The binder covers a patch of adenosine deaminase from Carnobacterium made of helices and neighboring loops, where hydrophobic side chains lie among charged and polar ones. The binder is a 93-residue minibinder, and each step tests one mutation on the current lead, the best design so far. All structures and binding effects here come from computation, not experiment.

Target sequence: MLEQKVVEKLPKVELHCHLDGSVSRKTIRKIAEAQDYSLPESEAELRKLVQAGDECQSLLEYIGKFDTVLDCLQVEEAITEAAYDLIGDVKKENVTYIEVRFAPMLSTHKGLSADQVVQATLNGLKKGEADFGVTSRAILCMMRHHDNQKNHEIIELTKEYLGQGVVGIDLAGDEAKYPAGDYKSLLKVALEYNLPITLHAGECGCAGNVRESIDMGATRIGHGIALKDDPEILAYCIENGITVEMCPNSNLQTKTVTEWSDYPYLKFKDAGLKISLNTDNRTITDTNLTKEFMTLDNLYQIGYAGMQELTENGIKASFVDEQTKKALLQTVKTAYQEVR

Starting binder sequence: RRRRRRRRERRRQLRFYLREFLQELEENGEDDDLSPEELFEMFKEYLKSKGFDVSGVSDDDGDDGDDDDFVFTIDDFKEMMDFVEFSSYFLFL

Co-folded model of the target and the binder:
């Protein structure tokens, strides 16, 4: 098993990281204080307010951990600082490329337009990239719900900002209540615009949503856990060259998988499915990519070879341009040659 | 300061109860074709059943600031519904 200090310094990439779930407690205090938003003085009480602990056993309690940060992410300066600080945080563990995803409509409650939210986020990512040397891109998330007009606006914003920091589009939310098929018309527009598509699917135990997501143009699938129970759809993913964005600690914490013995990493790897490794929500889950790599190494002894494979899979599946992919891959290959 | 902290705590409590209420409504199959006004009245009854009364404000009672003057209107409910439905169902499932 590799030591954490060694893993911390390996070059890493992340494709599935939600901005509003990944604002550090330090940053939450800064943006809250700037807005006169009252927080507990105690770090233990703040942690309880904004992070899920091992004691968090209900989805309602888990979702409530986002309330404070979402309340604070309703003004441009806070959004920009959150995005900027996230890039600084991921630099500390040698992340070299990150796709940060967010749902613009979650930050419009105090009058910001979705366009203003996107610009504020991109401003923070651009400044973070310049200051910390982490290549940083954005994915805009539609949300599963009844309002197609809001989701269509996200598609239009993704097209508008493609090549300006935005690299793709996602659909998040309750896939059991709002299955992928309800969004065929919206995703047809995204395909006509040639938007790169990643979709949350197979998180709530429905492999059919994974298949439908692929048929609607997704090249990446967020989570994909339900594939463990559906060998035909798993084979379909492999045939179509799909990469899954696995988030191990998040899936255990939300009870998507109840025990590590049921976690499907080896099943997917041995079948030939392409896997990338991700945190989902760094603050809420209290994790980072180093911890995610250590989790897999502890469970499966993946070693340098496994860590390099996950990282290269992430780069190859990324929505960044080919020239940037080549540079990222060379950095990874060089770093692993020096330690292997 | 303290008054703002108590208002934020009450708001978080209302969001929790609203999420709980909506989950129970869905589980009972009662969530179809309800107007915002109908949902609001049902939610107020739900809050009463939990010992939480938001039906009025009393400036006479709360002028000292010990209990927050809280009026929960239909516009407050609609705003909270937008926040809760989007964040509670969709962010991370």
């Amino acid at each position: 098993m590799l030591e954490q200090k060694v893993v911390e310094k390996l070059p890493k990439v992340e494709l599935h990281c939600h901005l509003d779930g990944s604002v550090s407690r330090k940053t939450i205090r800064k943006i809250a204080e700037a807005q006169d938003y009252s927080l507990p003085e105690s770090e233990a009480e703040l942690r309880k307010l904004v992070q899920a602990g091992d004691e968090c056993q209900s989805l309602l309690e888990y979702i409530g951990k986002f309330d404070t940060v979402l309340d604070c992410l309703q003004v441009e300066e806070a959004i920009t600082e959150a995005a900027y600080d996230l890039i600084g945080d991921v630099k500390k563990e040698n992340v070299t490329y990150i796709e940060v995803r967010f749902a613009p409509m979650l930050s419009t409650h105090k009058g910001l337009s979705a366009d203003q939210v996107v610009q504020a986020t991109l401003n923070g990512l651009k400044k973070g990239e310049a200051d910390f040397g982490v290549t940083s891109r954005a994915i805009l998330c539609m949300m599963r719900h009844h309002d197609n007009q809001k989701n269509h606006e996200i598609i239009e914003l993704t097209k508008e900002y493609l090549g300006q920091g935005v690299v793709g589009i996602d659909l998040a939310g309750d896939e059991a209540k709002y299955p992928a098929g309800d969004y065929k018309s919206l995703l047809k527009v995204a395909l006509e615009y040639n938007l790169p598509i990643t979709l949350h699917a197979g998180e709530c135990g429905c492999a059919g949503n994974v298949r439908e997501s692929i048929d609607m143009g997704a090249t990446r699938i967020g989570h994909g856990i339900a594939l463990k129970d559906d060998p035909e759809i798993l084979a379909y993913c492999i045939e179509n060259g799909i990469t899954v964005e696995m988030c191990p600690n998040s899936n255990l914490q939300t009870k998507t998988v109840t025990e590590w013995s049921d976690y499907p990493y080896l099943k997917f790897k041995d079948a030939g499915l392409k896997i990338s490794l991700n945190t989902d929500n760094r603050t809420i889950t209290d994790t980072n990519l180093t911890k995610e790599f250590m989790t897999l190494d502890n469970l499966y002894q993946i070693g340098y070879a496994g860590m390099q494979e996950l990282t290269e899979n992430g780069i190859k599946a990324s929505f960044v341009d080919e020239q940037t992919k080549k540079a990222l891959l060379q950095t990874v290959k060089t770093a692993y040659q020096e330690v292997r | 300061r303290r008054r703002r902290r108590r208002r934020r705590e009450r708001r978080r409590q209302l969001r929790f109860y609203l999420r709980e209420f909506l989950q129970e409504l869905e589980e009972n199959g009662e969530d179809d074709d309800l107007s915002p006004e109908e949902l609001f009245e049902m939610f107020k009854e739900y809050l009463k059943s939990k010992g939480f009364d938001v039906s009025g404000v009393s400036d006479d009672d709360g002028d000292d600031g010990d209990d927050d003057d809280f009026v929960f209107t239909i516009d407050d409910f609609k705003e909270m519904m937008d926040f809760v439905e989007f964040s509670s169902y969709f962010l991370f499932l």

## Step 1: R15->L

What happens when leucine replaces an arginine in the binder's first helix? R15->L is predicted to impair binding. R15 forms a salt bridge with the target's D71, which leucine cannot do, and the mutant has no reliable modelled pose. The starting design remains the current lead.

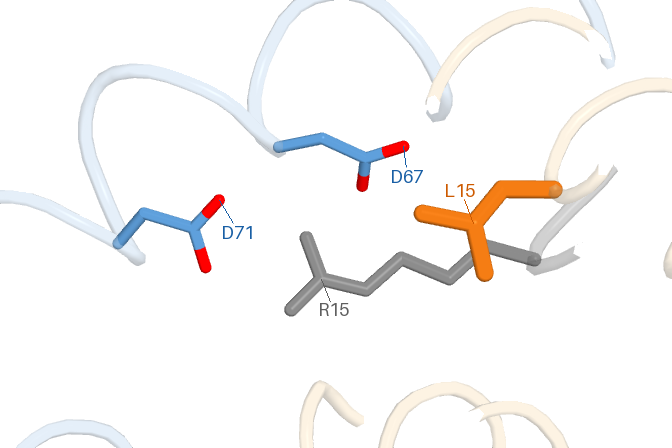
Binder mutation R15->L near target D67 and D71, with the old side chain gray, the new one orange and target residues blue. Each close-up shows one of several predicted models, with close polar atoms joined by dashes; the discussion ignores those that don't recur across predictions.

## Step 2: D31->N

Does the charge on this binder loop matter? D31->N is predicted to be neutral and is not kept. The aspartate only grazes target K177 and the asparagine has no stable contact, so there seems little to lose.

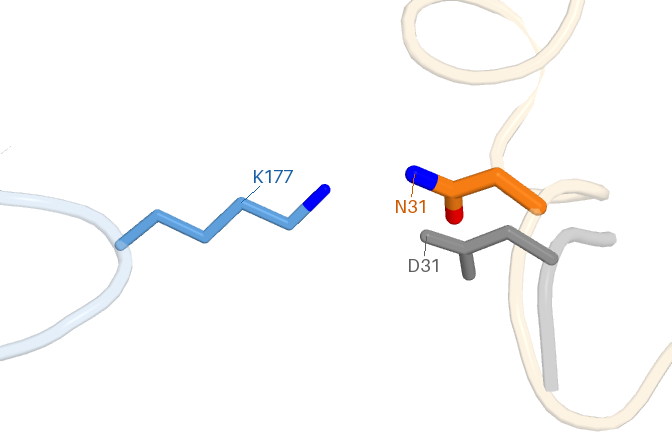
D31->N beside target K177.

## Step 3: E20->I

Can isoleucine stand in for a first-helix glutamate? E20->I is expected to reduce affinity and is dropped. Binder E20 rests against target L60, seemingly a natural partner for isoleucine, yet the mutant cannot be placed with confidence. The contacts leave the cause open.

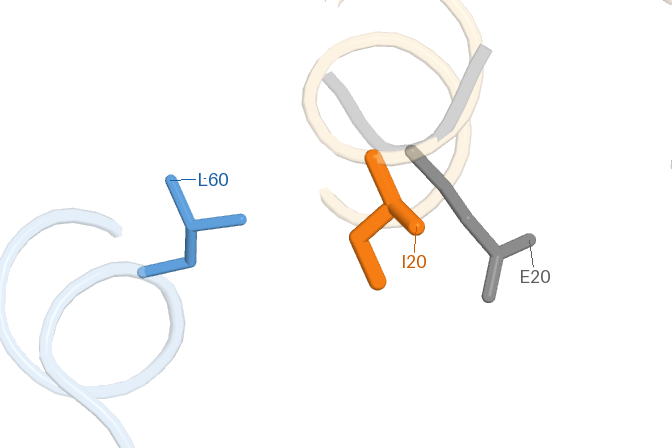
E20->I beside target L60.

## Step 4: R5->L

How does leucine fare near the start of that helix? R5->L is predicted to improve binding. The arginine merely brushes target S38, whereas leucine packs against S38, L39 and P40. A compact hydrophobic side chain probably suits this partly nonpolar loop. The current lead now carries L5.

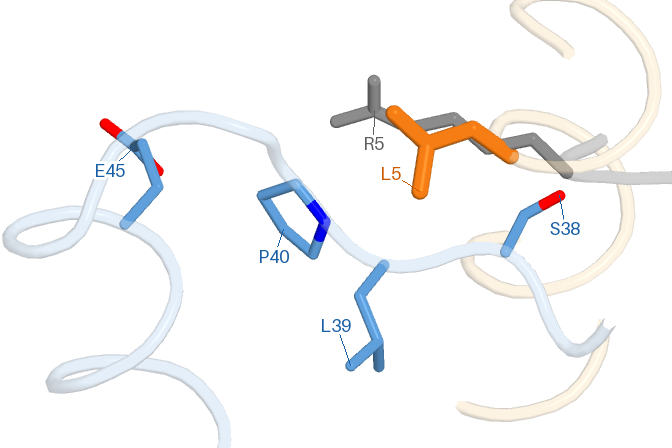
R5->L with target S38, L39, P40 and E45.

## Step 5: L93->H

What does a polar ring do at the binder's C-terminus? L93->H leaves predicted binding about the same. Leucine packs against target H18 and F66, and its backbone hydrogen-bonds to E203 and H223. Histidine adds a hydrogen bond to H18 but gives up F66 and H223, perhaps an even trade. L93 stays.

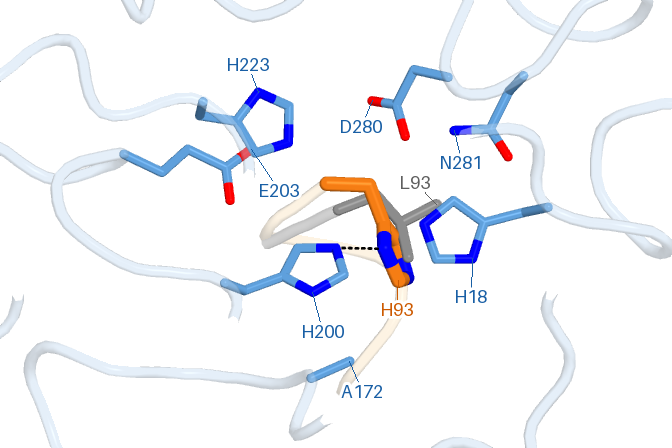
L93->H with target residues including H18, E203 and H223.

## Step 6: R15->N

Would a polar but uncharged residue serve at binder position 15? R15->N is predicted to be deleterious and is discarded. Asparagine loses the salt bridge to target D71 and hardly reaches D67. Since leucine also scores a predicted loss, arginine's charge and reach are probably what this acidic spot favors.

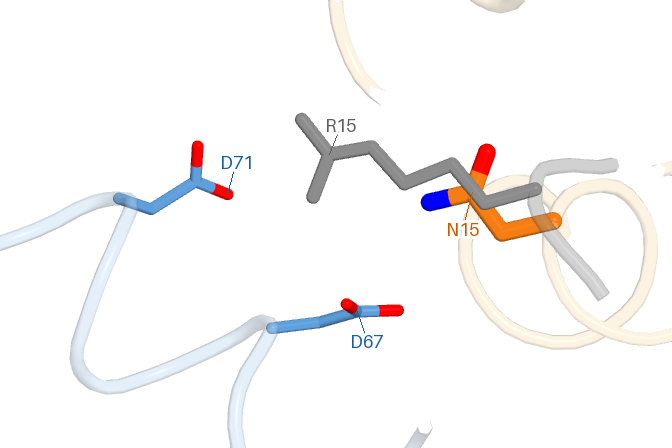
R15->N near target D67 and D71.

## Step 7: F92->Y

What is a hydroxyl worth in the binder's terminal loop? F92->Y is expected to enhance affinity. Both rings lie against target G173, D174 and C204, while binder L93 gains a backbone hydrogen bond to target H16. The tail may sit better, though the ring's own contacts do not explain the gain. Y92 joins L5 in the current lead.

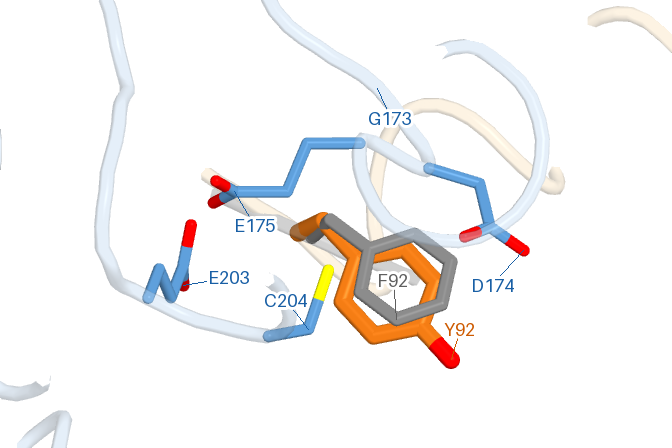
F92->Y with target residues including G173, D174 and C204.

## Step 8: Y92->R

And if that position carries a positive charge? With Y92->R, the design is predicted to bind far worse. Arginine retains target C204 but loses G173 and D174, despite the latter's opposite charge. Binder Y89 also loses target A103, and binder L93 loses H16 and F66. An aromatic ring seems to seat the whole tail, so Y92 stays.

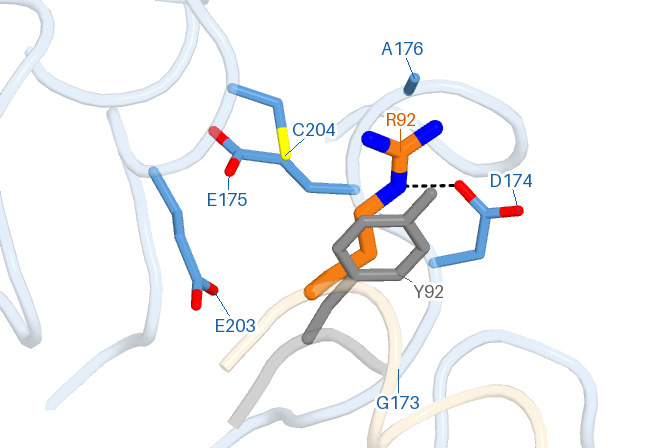
Y92->R with target residues including G173, D174 and C204.

## Step 9: F86->D

What follows when an acid replaces a ring in the binder's third helix? F86->D is predicted to be beneficial. Phenylalanine packs against target L106, H109, M143 and H146. Aspartate still packs on L106 and H109, and hydrogen-bonds to H109, H145 and H146, suggesting that these histidines favor a polar partner. Elsewhere, binder Y92 gains a hydrogen bond to target D174, while binder L93 loses its bond to H16. D86 enters the current lead.

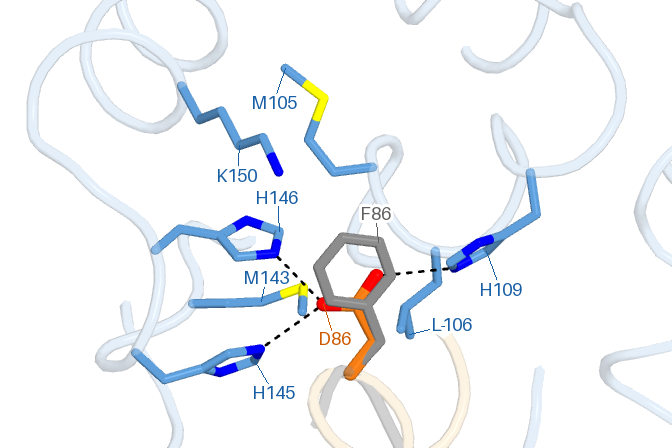
F86->D with target residues including L106, H109, H145 and H146.

## Step 10: D82->E

Does a longer acid make a difference one turn earlier? D82->E is predicted to be neutral. Either side chain only skims target H109, so the extra length finds no new partner. The binder keeps D82.

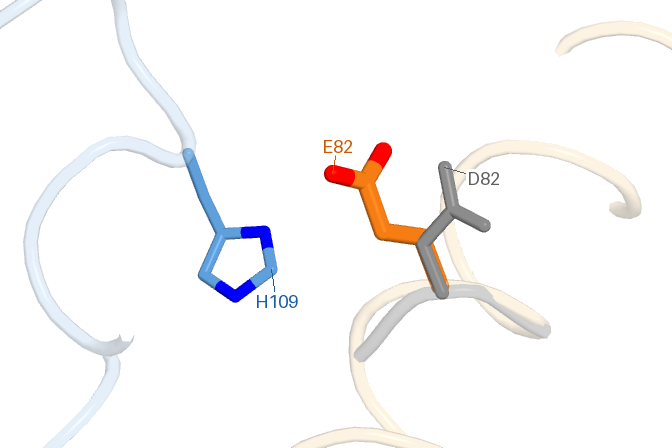
D82->E beside target H109.

## Step 11: R8->N

How does asparagine compare with arginine at binder position 8? R8->N has little predicted effect and is not adopted. Both pack against target Y37. Asparagine adds a hydrogen bond to the backbone of target S38, and binder R11 gains a salt bridge to target D71, yet these additions bring no clear advantage.

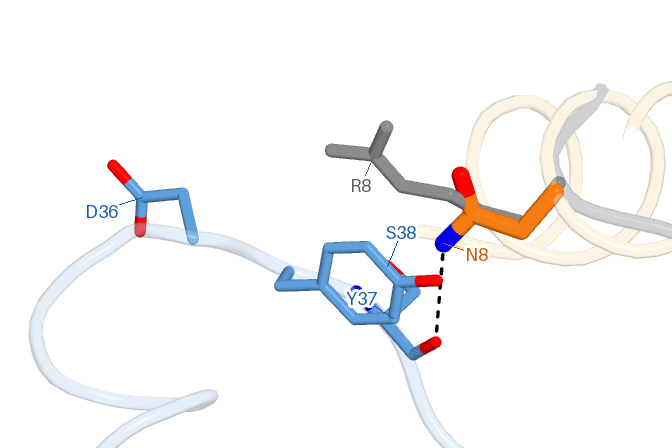
R8->N with target D36, Y37 and S38.

## Step 12: R4->K

Are two basic residues interchangeable near the binder's N-terminus? R4->K is expected to leave affinity essentially unchanged. Arginine lightly touches target D36 and S38, while lysine forms a salt bridge with D36. Such a pair may be worth little if water competes for both charges. R4 stays.

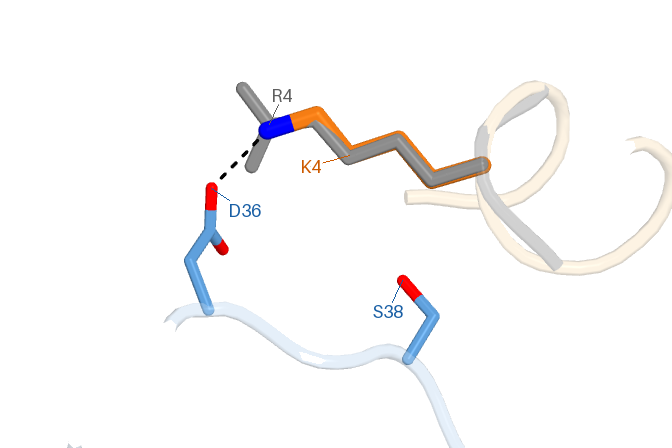
R4->K near target D36 and S38.

## Step 13: E26->M

What if methionine replaces a glutamate late in the first helix? E26->M is predicted to be neutral and is set aside. The salt bridge to target K177 dwindles to a glancing contact, and binder D86 loses its packing on target H109. Neither appears essential.

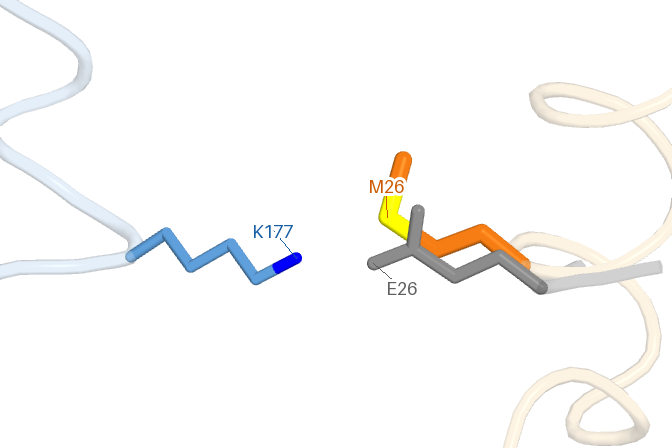
E26->M beside target K177.

## Step 14: F90->L

Does binder position 90 need its ring? F90->L is predicted to bind about as well. Phenylalanine touches target D20, F66, L70 and L106, whereas leucine retains only F66. Binder Y89 shifts from target A103, L106 and M143 toward H145, D174 and Y178, which may compensate. F90 is retained.

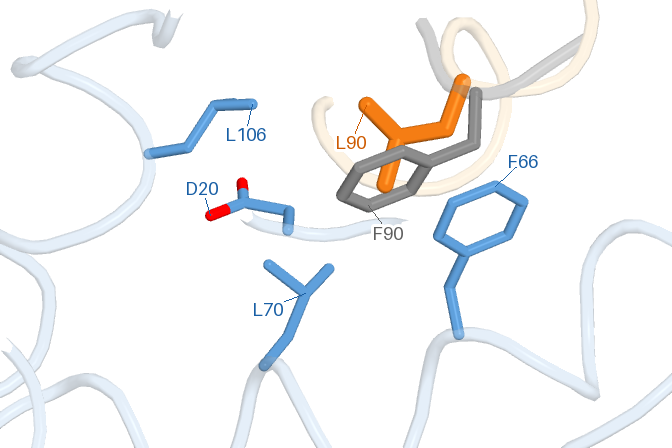
F90->L with target D20, F66, L70 and L106.

## Step 15: Y89->G

What comes of removing the neighboring side chain altogether? The predicted effect of Y89->G is negligible. Tyrosine packs against target A103, L106, M143 and A172, while glycine just grazes M143 and G173. Binder Y92 trades its hydrogen bond to target D174 for a backbone bond with G173. The contacts do not explain why losing so much packing costs so little. Y89 stays.

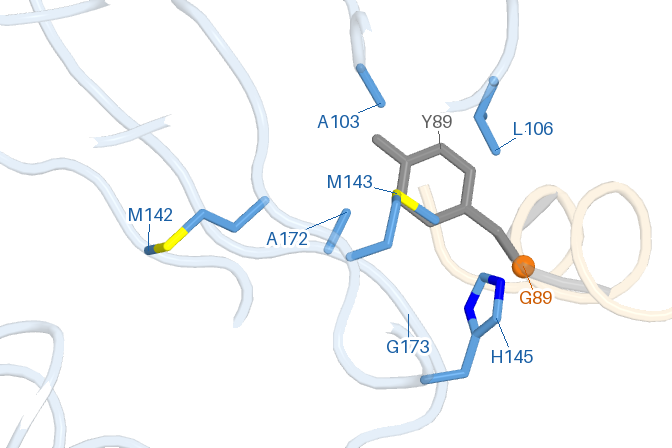
Y89->G with target residues including A103, L106, M143 and A172.

## Step 16: E26->R

How does reversing the charge at binder position 26 play out? E26->R is predicted to be neutral and is not carried forward. The salt bridge to target K177 disappears, and arginine finds no lasting partner. As with methionine, the bridge looks dispensable.

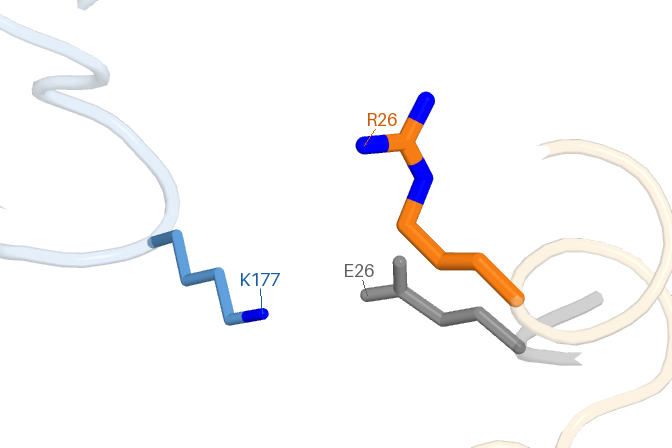
E26->R beside target K177.

## Step 17: E20->F

Can binder position 20 take an aromatic ring? E20->F is predicted to impair binding severely and is rejected. Phenylalanine touches target L60, as glutamate does, and binder Q23 gains contact there too. However, binder F16 loses L60, and binder R12 loses target D67. Together with the isoleucine result, this suggests that a hydrophobic replacement unsettles how the helix sits.

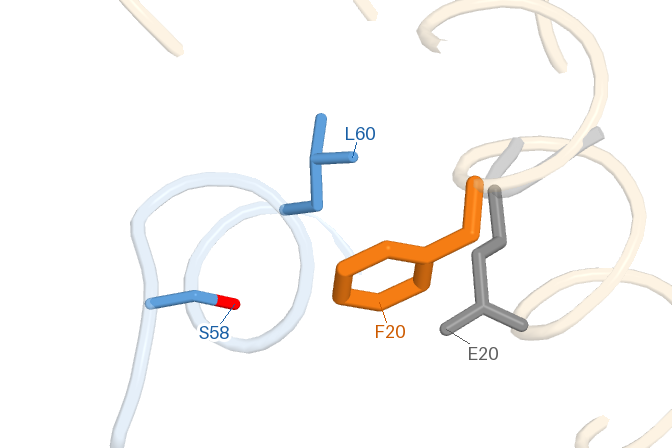
E20->F near target S58 and L60.

## What the target favors

The best design carries R5->L, F92->Y and F86->D. It is predicted to bind far better than the starting design, with a confidently modelled interface.

Final binder sequence: RRRRLRRRERRRQLRFYLREFLQELEENGEDDDLSPEELFEMFKEYLKSKGFDVSGVSDDDGDDGDDDDFVFTIDDFKEMMDFVEDSSYFLYL

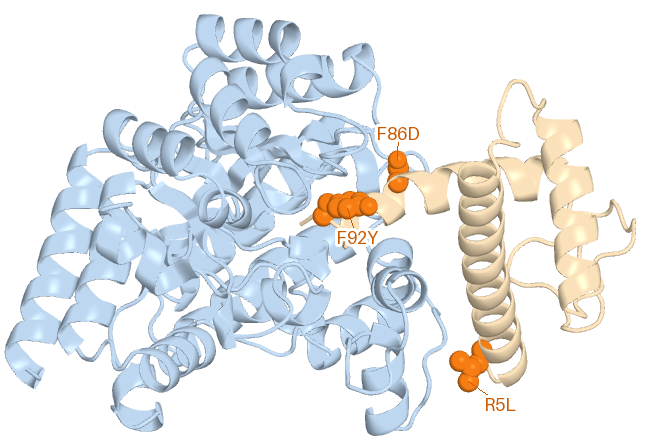
The final complex, with the target pale blue, the binder pale orange and the side chains that differ from the start as orange spheres.

Along the binder's first helix, the predictions favor leucine at 5 against the target's S38–P40 loop, arginine at 15 facing target D67 and D71, and glutamate at 20 beside target L60. Toward the C-terminus, they favor aspartate at 86 among target H109, H145 and H146, and an aromatic ring at 92, preferably tyrosine, against target G173, D174 and C204. Binder F16, R19, F83 and L91 also line the modelled interface, but their importance is untested.

Binder positions 4, 8, 26, 31, 82, 89, 90 and 93 tolerate the replacements tried, so gaining or losing a contact need not shift predicted affinity. The predictions argue against removing the positive charge at 15, placing bulky hydrophobic residues at 20, and exchanging the ring at 92 for arginine.